Client: The target is the polymerase nucleotidyl transferase domain-containing protein from a Flavobacteriales bacterium: MIQIESYRTGIMQLCDKNKVIKKLYFFGSVLTPRFDAMSSDIDVLIETEDMIPEEKGENLIALWDGLEKLFNRKVDLLTENSLRNPFLKKEIEQTRKLIYDGQSKQVFI

The starting nanobody, numbered sequentially, is: QVQLVESGGGLVQAGGSLRLSCAASGFTRPIFYMYWYRQAPGKEREWVAAIRGRDGRTEYADSVKGRFTISRDNAKNTVYLQMNSLKPEDTAVYYCYVVQLIEYWGQGTQVTVSA

Structure prediction before any mutation:
């Protein structure tokens, strides 16, 4: 399991800059003992704020780059539209943990 | 410009096989998931198969398990759907669907399976 507490300040700084984020979650193996800190990718789901597609895309790319830099590993950054796949949706619903809330500006662990 | 181009659809008799292809171009960053969906006349679009970009893990709808195989060619950024033992209920428009930061849909390719 990744030591999320050691990233609290970095998560706060990165997410506070990004107006695209309504909510940010981790899901999948990053929350389990199976996670390999050396090689495992991190699965991230975001719920996004409404904005025009060009601005949304720019903010999502900046967020993606920031997350990979912060965690020094590959990040699969998914949006709420990814929940169209029922098997991925089930995995997400079963494992997701809220990490950042853009409305309250809070990091949760 | 991102483009998804499906091919390989057609008319086939029950018990036959088809191989669908989806060529993905214009992506400058890794694709997280590639999918096949289908939509039969008068029905909602339904998920068929998925492949995860980073490690190739595959998942299938129960209705196609054992008959369909999703695969990808990373060098060509192309996903395939090998469809064997086709049944009339497999008749549908098949759509390529790609998830990166946002979702992208292809235009679809018709598969018709006759009795």
């Amino acid at each position: 399991m990744i030591q999320i507490e050691s990233y609290r300040t970095g998560i706060m700084q990165l997410c506070d800059k990004n107006k695209v984020i309504k909510k940010l979650y981790f899901f999948g193996s990053v929350l389990t003992p199976r996670f390999d800190a050396m090689s495992s990718d991190i699965d991230v789901l975001i719920e996004t704020e409404d904005m025009i597609p060009e601005e949304k895309g720019e903010n999502l790319i900046a967020l993606w780059d920031g997350l990979e830099k912060l965690f020094n590993r590959k990040v699969d950054l998914l949006t709420e539209n990814s929940l169209r796949n029922p098997f991925l949706k089930k995995e997400i619903e079963q494992t997701r943990k809220l990490i950042y809330d853009g409305q309250s500006k809070q990091v949760f662990i | 410009q991102v483009q998804l181009v499906e091919s390989g659809g057609g008319l086939v008799q029950a018990g036959g096989s088809l191989r669908l292809s989806c060529a993905a171009s214009g992506f400058t960053r890794p694709i997280f998931y590639m999918y096949w969906y289908r939509q039969a006349p008068g029905k909602e679009r339904e998920w068929v198969a998925a492949i995860r970009g980073r490690d190739g893990r595959t998942e299938y709808a129960d209705s196609v398990k054992g008959r369909f195989t999703i695969s990808r060619d990373n060098a060509k950024n192309t996903v395939y759907l090998q469809m064997n033992s086709l049944k009339p209920e497999d008749t549908a428009v098949y759509y390529c669907y790609v998830v990166q930061l946002i979702e992208y849909w292809g235009q679809g390719t018709q598969v018709t399976v006759s009795a």

Consultant: All structures and binding effects here are computed estimates, untested by experiment.

Client: Where does R54F+Y97M land relative to the starting design?

Consultant: Far below it in predicted binding. The binder's CDR2 Arg54 forms salt bridges with the target's Asp41, Asp43 and Asp76, which phenylalanine cannot do. CDR3 Tyr97 also rests against target Arg84. The variant has no reliable placement, so the blame cannot be divided.

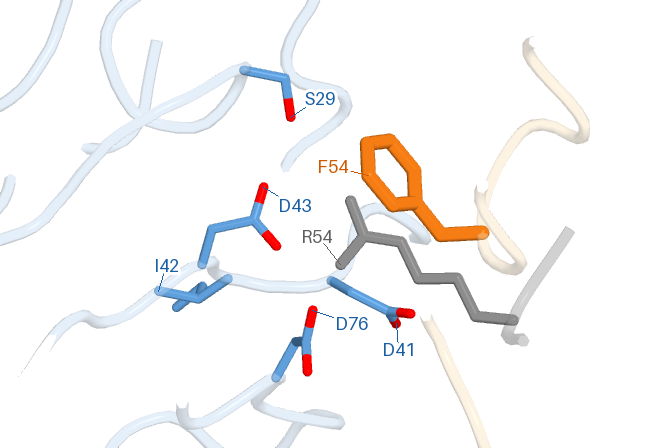
R54F near target Asp41, Asp43 and Asp76, with the old side chain gray, the new one orange and target residues blue. Here and below, any dashes link polar atoms that lie close in one sampled model; the text goes by what most predictions agree on, which may be fewer bonds.

Client: Tighter or looser binding after Y33W+R54K+Y97R?

Consultant: Much looser, by prediction, with no dependable pose. Lysine keeps the charge at 54 but lacks arginine's broad hydrogen-bonding head. Tryptophan may crowd target Leu78 and Leu88, where CDR1 Tyr33 sits, and Arg97 could repel target Arg84.

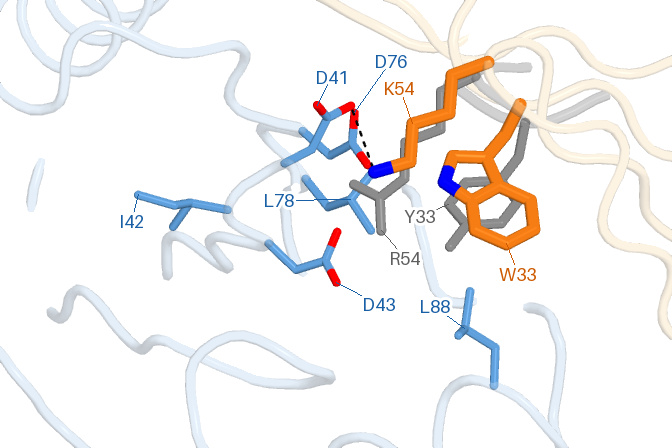
R54K and Y33W near target Asp41, Asp43, Asp76, Leu78 and Leu88.

Client: Does F32S+Y97L lose or gain affinity?

Consultant: It loses predicted affinity. CDR1 Phe32 lies against target Trp64, Asp76, Leu77 and Leu78, whereas serine reaches only Asp76, with a hydrogen bond. Leu97 gives up target Arg84. New backbone bonds from binder Leu101 to target Thr79 apparently cannot repay the lost packing.

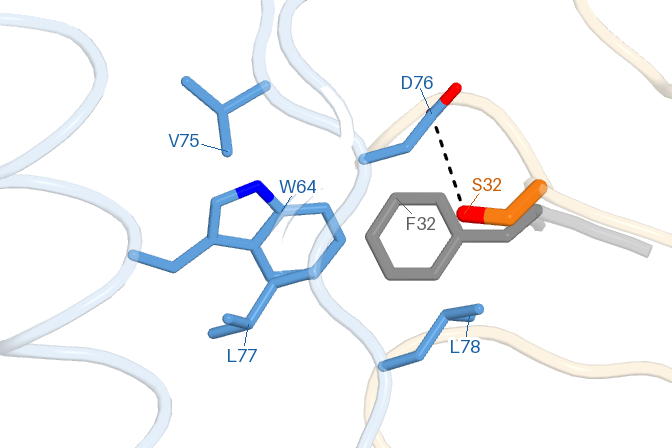
F32S near target Trp64, Asp76, Leu77 and Leu78.

Client: Characterise the outcome of I102T+E103Q.

Consultant: Impaired binding in the model, with an uncertain pose. In CDR3, Ile102 only grazes target Leu60, while Glu103 pairs with target Arg84. Neutral glutamine cannot keep that salt bridge, the likelier cause.

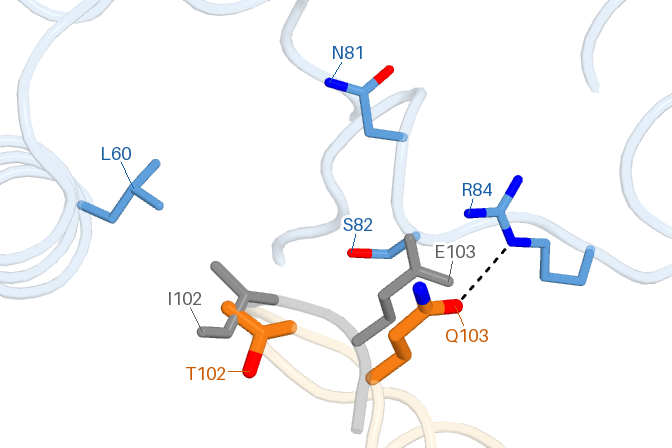
E103Q and I102T near target Leu60, Asn81 and Arg84.

Client: Label F32H+Q100G as gain, loss or neutral.

Consultant: A large predicted loss, without a trustworthy pose. Binder Phe32 and CDR3 Gln100 both lean on target Trp64. Histidine is more polar than phenylalanine and glycine has no side chain, so both may leave that ring less covered.

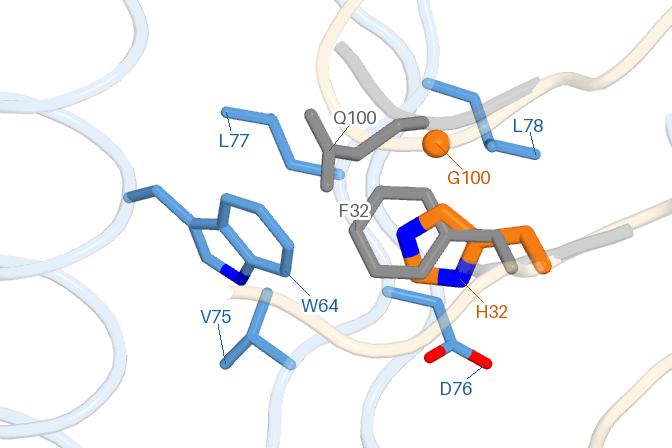
F32H and Q100G near target Trp64, Asp76, Leu77 and Leu78.

Client: Where does F32H+R57S stand?

Consultant: Behind the current lead, still the starting design, in predicted binding. The pose is again unresolved. CDR2 Arg57 has no lasting target contact to lose, so suspicion falls on histidine at a largely hydrophobic patch.

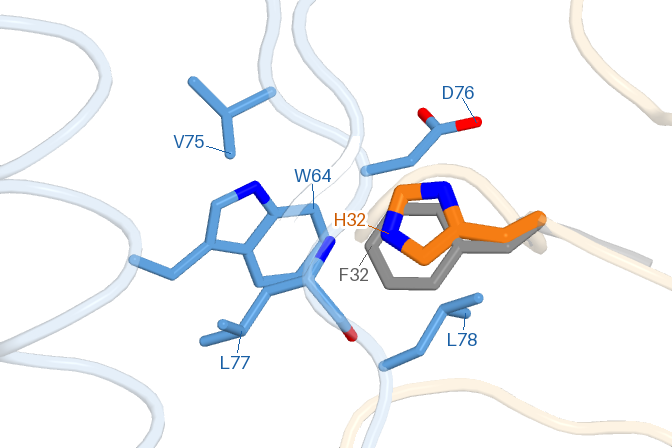
F32H, laid onto the earlier design's pose, near target Trp64, Asp76 and Leu78.

Client: Where does R52G+L101K land?

Consultant: Far below the current lead, the model predicts, with no credible placement. CDR3 Leu101 nestles among target Leu60, Ile61, Trp64 and Leu77, where burying a charge would be costly. CDR2 Arg52 makes no stable target contact, though glycine could loosen its loop.

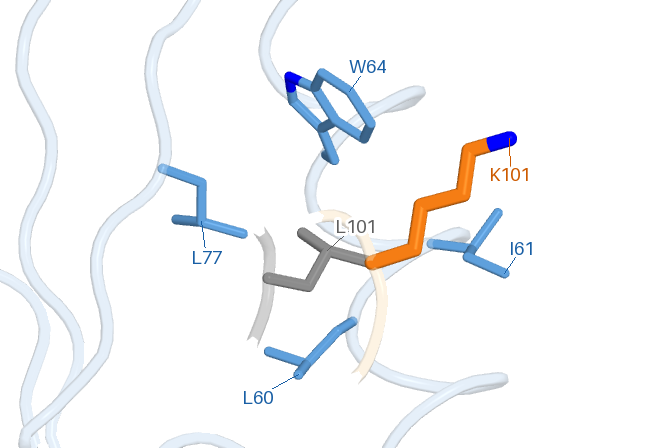
L101K near target Leu60, Ile61, Trp64 and Leu77.

Client: Tighter or looser after Y35D+Q100S+L101F?

Consultant: Tighter, by prediction, so it becomes the current lead. Binder Phe101 stays hydrophobic against target Leu60, Trp64 and Leu77, and its backbone hydrogen-bonds to Thr79. CDR1 Asp35 keeps tyrosine's hydrogen bond to target Asn85, while Ser100 only brushes Trp64. Binder Phe32 trades target Trp64 and Leu77 for Leu88. No single swap can take the credit.

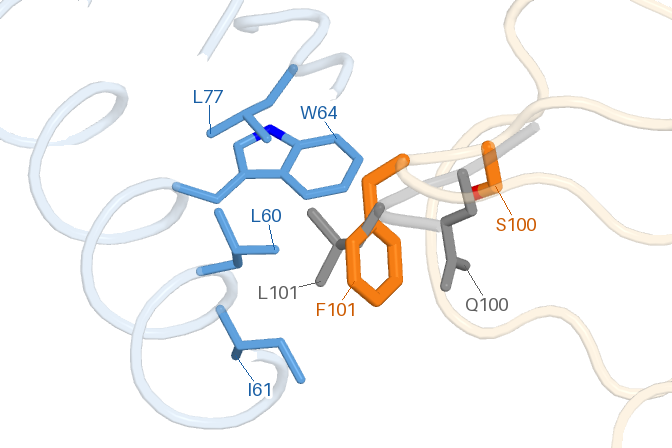
L101F and Q100S near target Leu60, Ile61, Trp64 and Leu77.

Client: Does F32L+E103L lose or gain affinity?

Consultant: It loses a great deal of predicted affinity, and the pose becomes doubtful. Leucine replaces the binder ring that touches target Phe27, Asp76, Leu78 and Leu88. As in the earlier swap at 103, the charge that pairs with target Arg84 disappears, which plausibly matters.

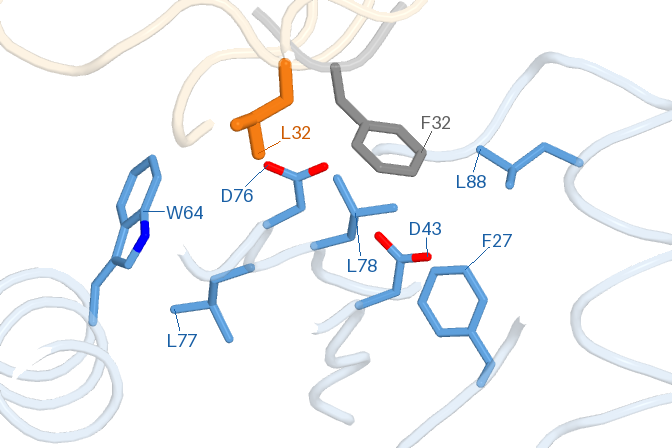
F32L near target Phe27, Asp76, Leu78 and Leu88.

Client: Characterise F32W+R54T.

Consultant: Impaired binding is predicted. Binder Trp32 covers target Trp64, Asp76, Leu77 and Leu78, but short, neutral Thr54 hardly reaches Asp41 and forfeits the bridges to Asp43 and Asp76. CDR1 Arg29 also loses target Trp64 and Asp65. The lost charge pairs probably outweigh any added packing.

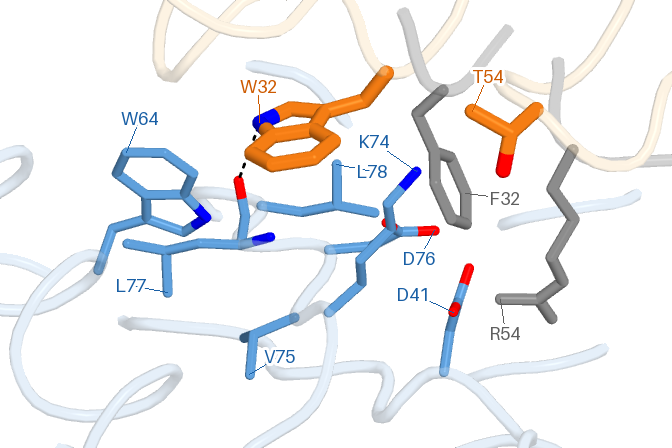
F32W and R54T near target Asp41, Trp64, Asp76 and Leu78.

Client: Gain, loss or neutral for Y33R+R54Y?

Consultant: A predicted loss, and the binder shifts. Its Tyr54 rests on target Asp41 and Lys74 without the old salt bridges. Arg33 merely skims target Leu88 and Glu91, where tyrosine sits against Leu88. Moving the positive charge seems to serve neither site.

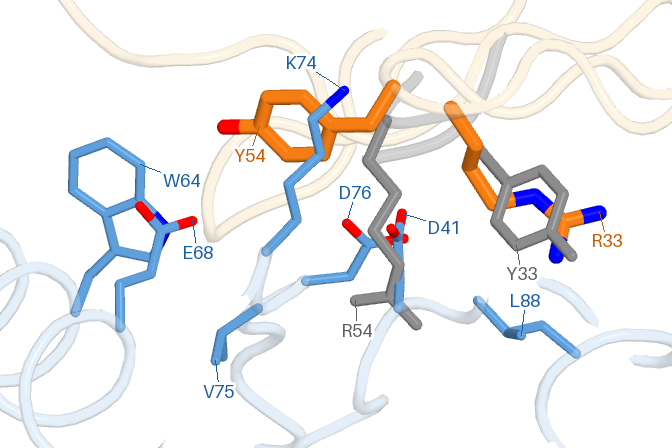
R54Y and Y33R, with the old binder laid onto the new pose, near target Asp41, Lys74, Asp76 and Leu88.

Client: Where does F32V+F101L stand?

Consultant: Ahead in predicted binding, making it the current lead. Binder Val32 fits against target Trp64, Asp76 and Leu78. The restored Leu101 meets target Leu60, Ile61 and Trp64, and binder Arg52 gains bridges to Asp43 and Asp76. Smaller hydrophobic groups may fit together better around Trp64, though neither swap is isolated.

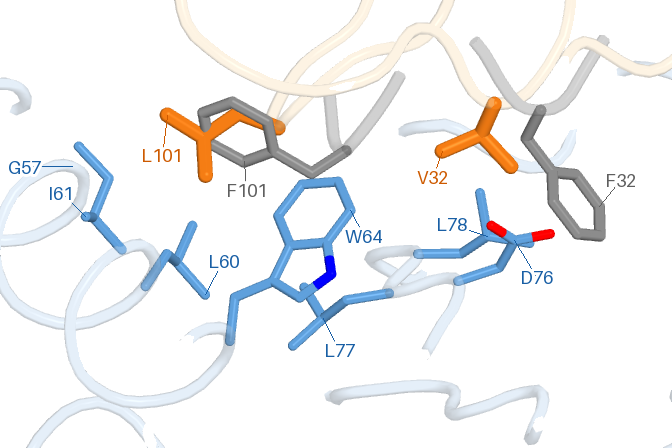
F101L and F32V near target Leu60, Ile61, Trp64 and Leu78.

Client: Where does D35F+V99G land?

Consultant: Above the current lead in the predictions, and it takes over. Binder Asp35 by now scarcely contacts target Asn85, whereas phenylalanine lies against Asn85 and Leu88, plausibly filling a hydrophobic gap. In CDR3, Gly99 exchanges valine's contact with target Ser82 for a backbone hydrogen bond to Asn81. Binder Arg29 gains a bridge to target Glu68, while Arg52 loses its bridges.

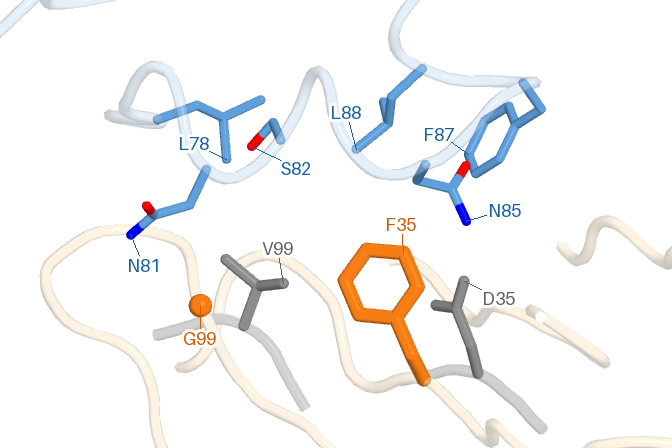
D35F and V99G near target Asn81, Ser82, Asn85 and Leu88.

Client: Tighter or looser after R29M+V32N?

Consultant: Much looser, in the model, with no convincing pose. Methionine cannot reproduce binder Arg29's bridges to target Asp65 and Glu68, and asparagine brings a polar group to Trp64 and Leu78. Either could be responsible.

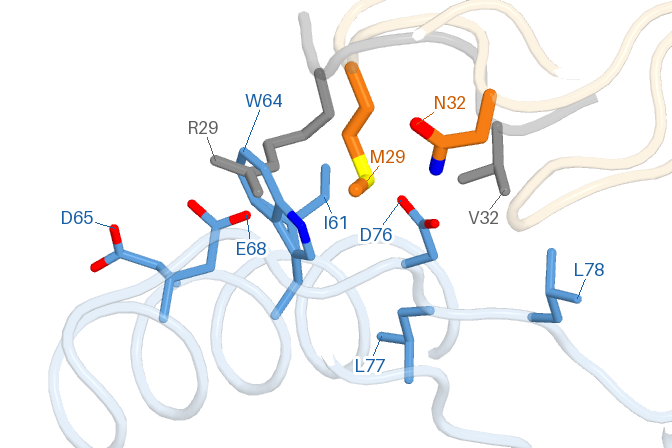
R29M and V32N near target Trp64, Asp65, Glu68 and Leu78.

Client: Does V32L+R54K+G99S lose or gain affinity?

Consultant: It loses predicted affinity heavily. Binder Leu32 keeps valine's partners, Lys54 bridges target Asp41 and Asp76 but misses Asp43, and Ser99 bonds to Ser82 instead of Asn81. Binder Arg57 also loses a bridge it has acquired to target Glu91. These modest changes don't fully explain so large a drop.

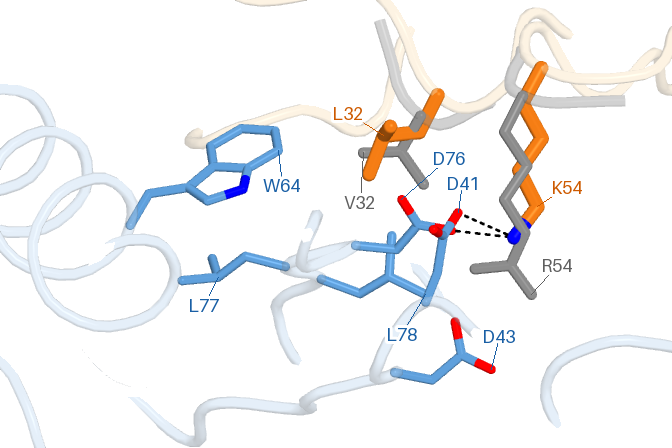
V32L and R54K near target Asp41, Asp43, Trp64 and Asp76.

Client: Characterise V32H+S100G.

Consultant: Severely impaired binding is predicted, and the placement is unreliable. Histidine again brings polarity to target Trp64 and Leu78. Binder Ser100 rests on Leu78 and bonds through its backbone to Thr79, an arrangement that flexible glycine might unsettle.

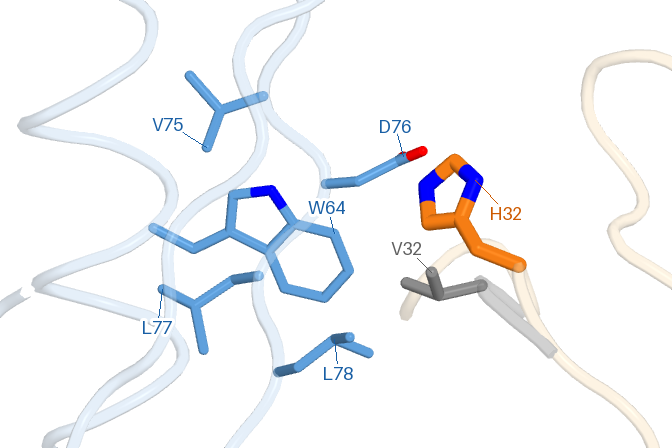
V32H, laid onto the earlier design's pose, near target Trp64, Asp76 and Leu78.

Client: Which design comes out best overall?

Consultant: The one carrying F32V+Y35F+V99G+Q100S relative to the start, with far better predicted binding and a confidently modelled interface: QVQLVESGGGLVQAGGSLRLSCAASGFTRPIVYMFWYRQAPGKEREWVAAIRGRDGRTEYADSVKGRFTISRDNAKNTVYLQMNSLKPEDTAVYYCYVGSLIEYWGQGTQVTVSA

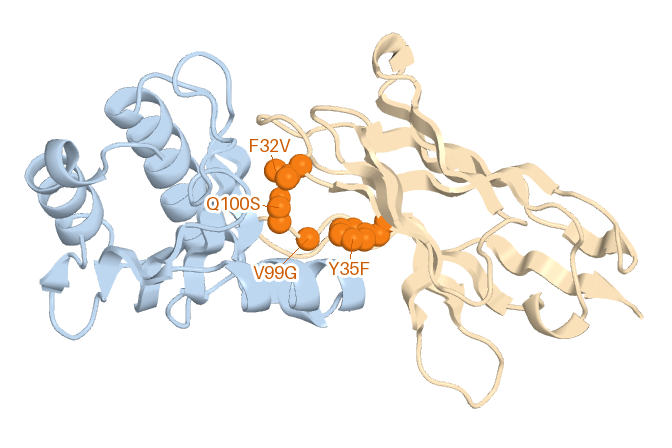
The final complex, with the target pale blue, the binder pale orange and side chains that differ from the start as orange spheres.

Client: What does this target want from a binder?

Consultant: The predictions favor a hydrophobic center flanked by charge pairs. Around target Leu60, Trp64 and Leu78, that means compact valine at binder position 32 and leucine at 101, where phenylalanine is also tolerated. Aromatic binder residues Tyr33, Phe35 and framework Trp47 cover the target's stretch from Asn85 to Leu88. Small Gly99 and Ser100 accompany backbone bonds from CDR3 to target Thr79 and Asn81.

For charge, they favor binder Arg54 against target Asp41, Asp43 and Asp76, Arg29 against Asp65 and Glu68, Arg57 against Glu91, and Glu103 against Arg84.

They disfavor polar residues at 32, lysine at 101, glycine at 100, neutral residues at 29 or 103, and every replacement tried for Arg54, even lysine. Greasiness alone seems insufficient at 32, since the leucine and tryptophan variants also fall behind. Every swap comes with others, so each preference remains an inference.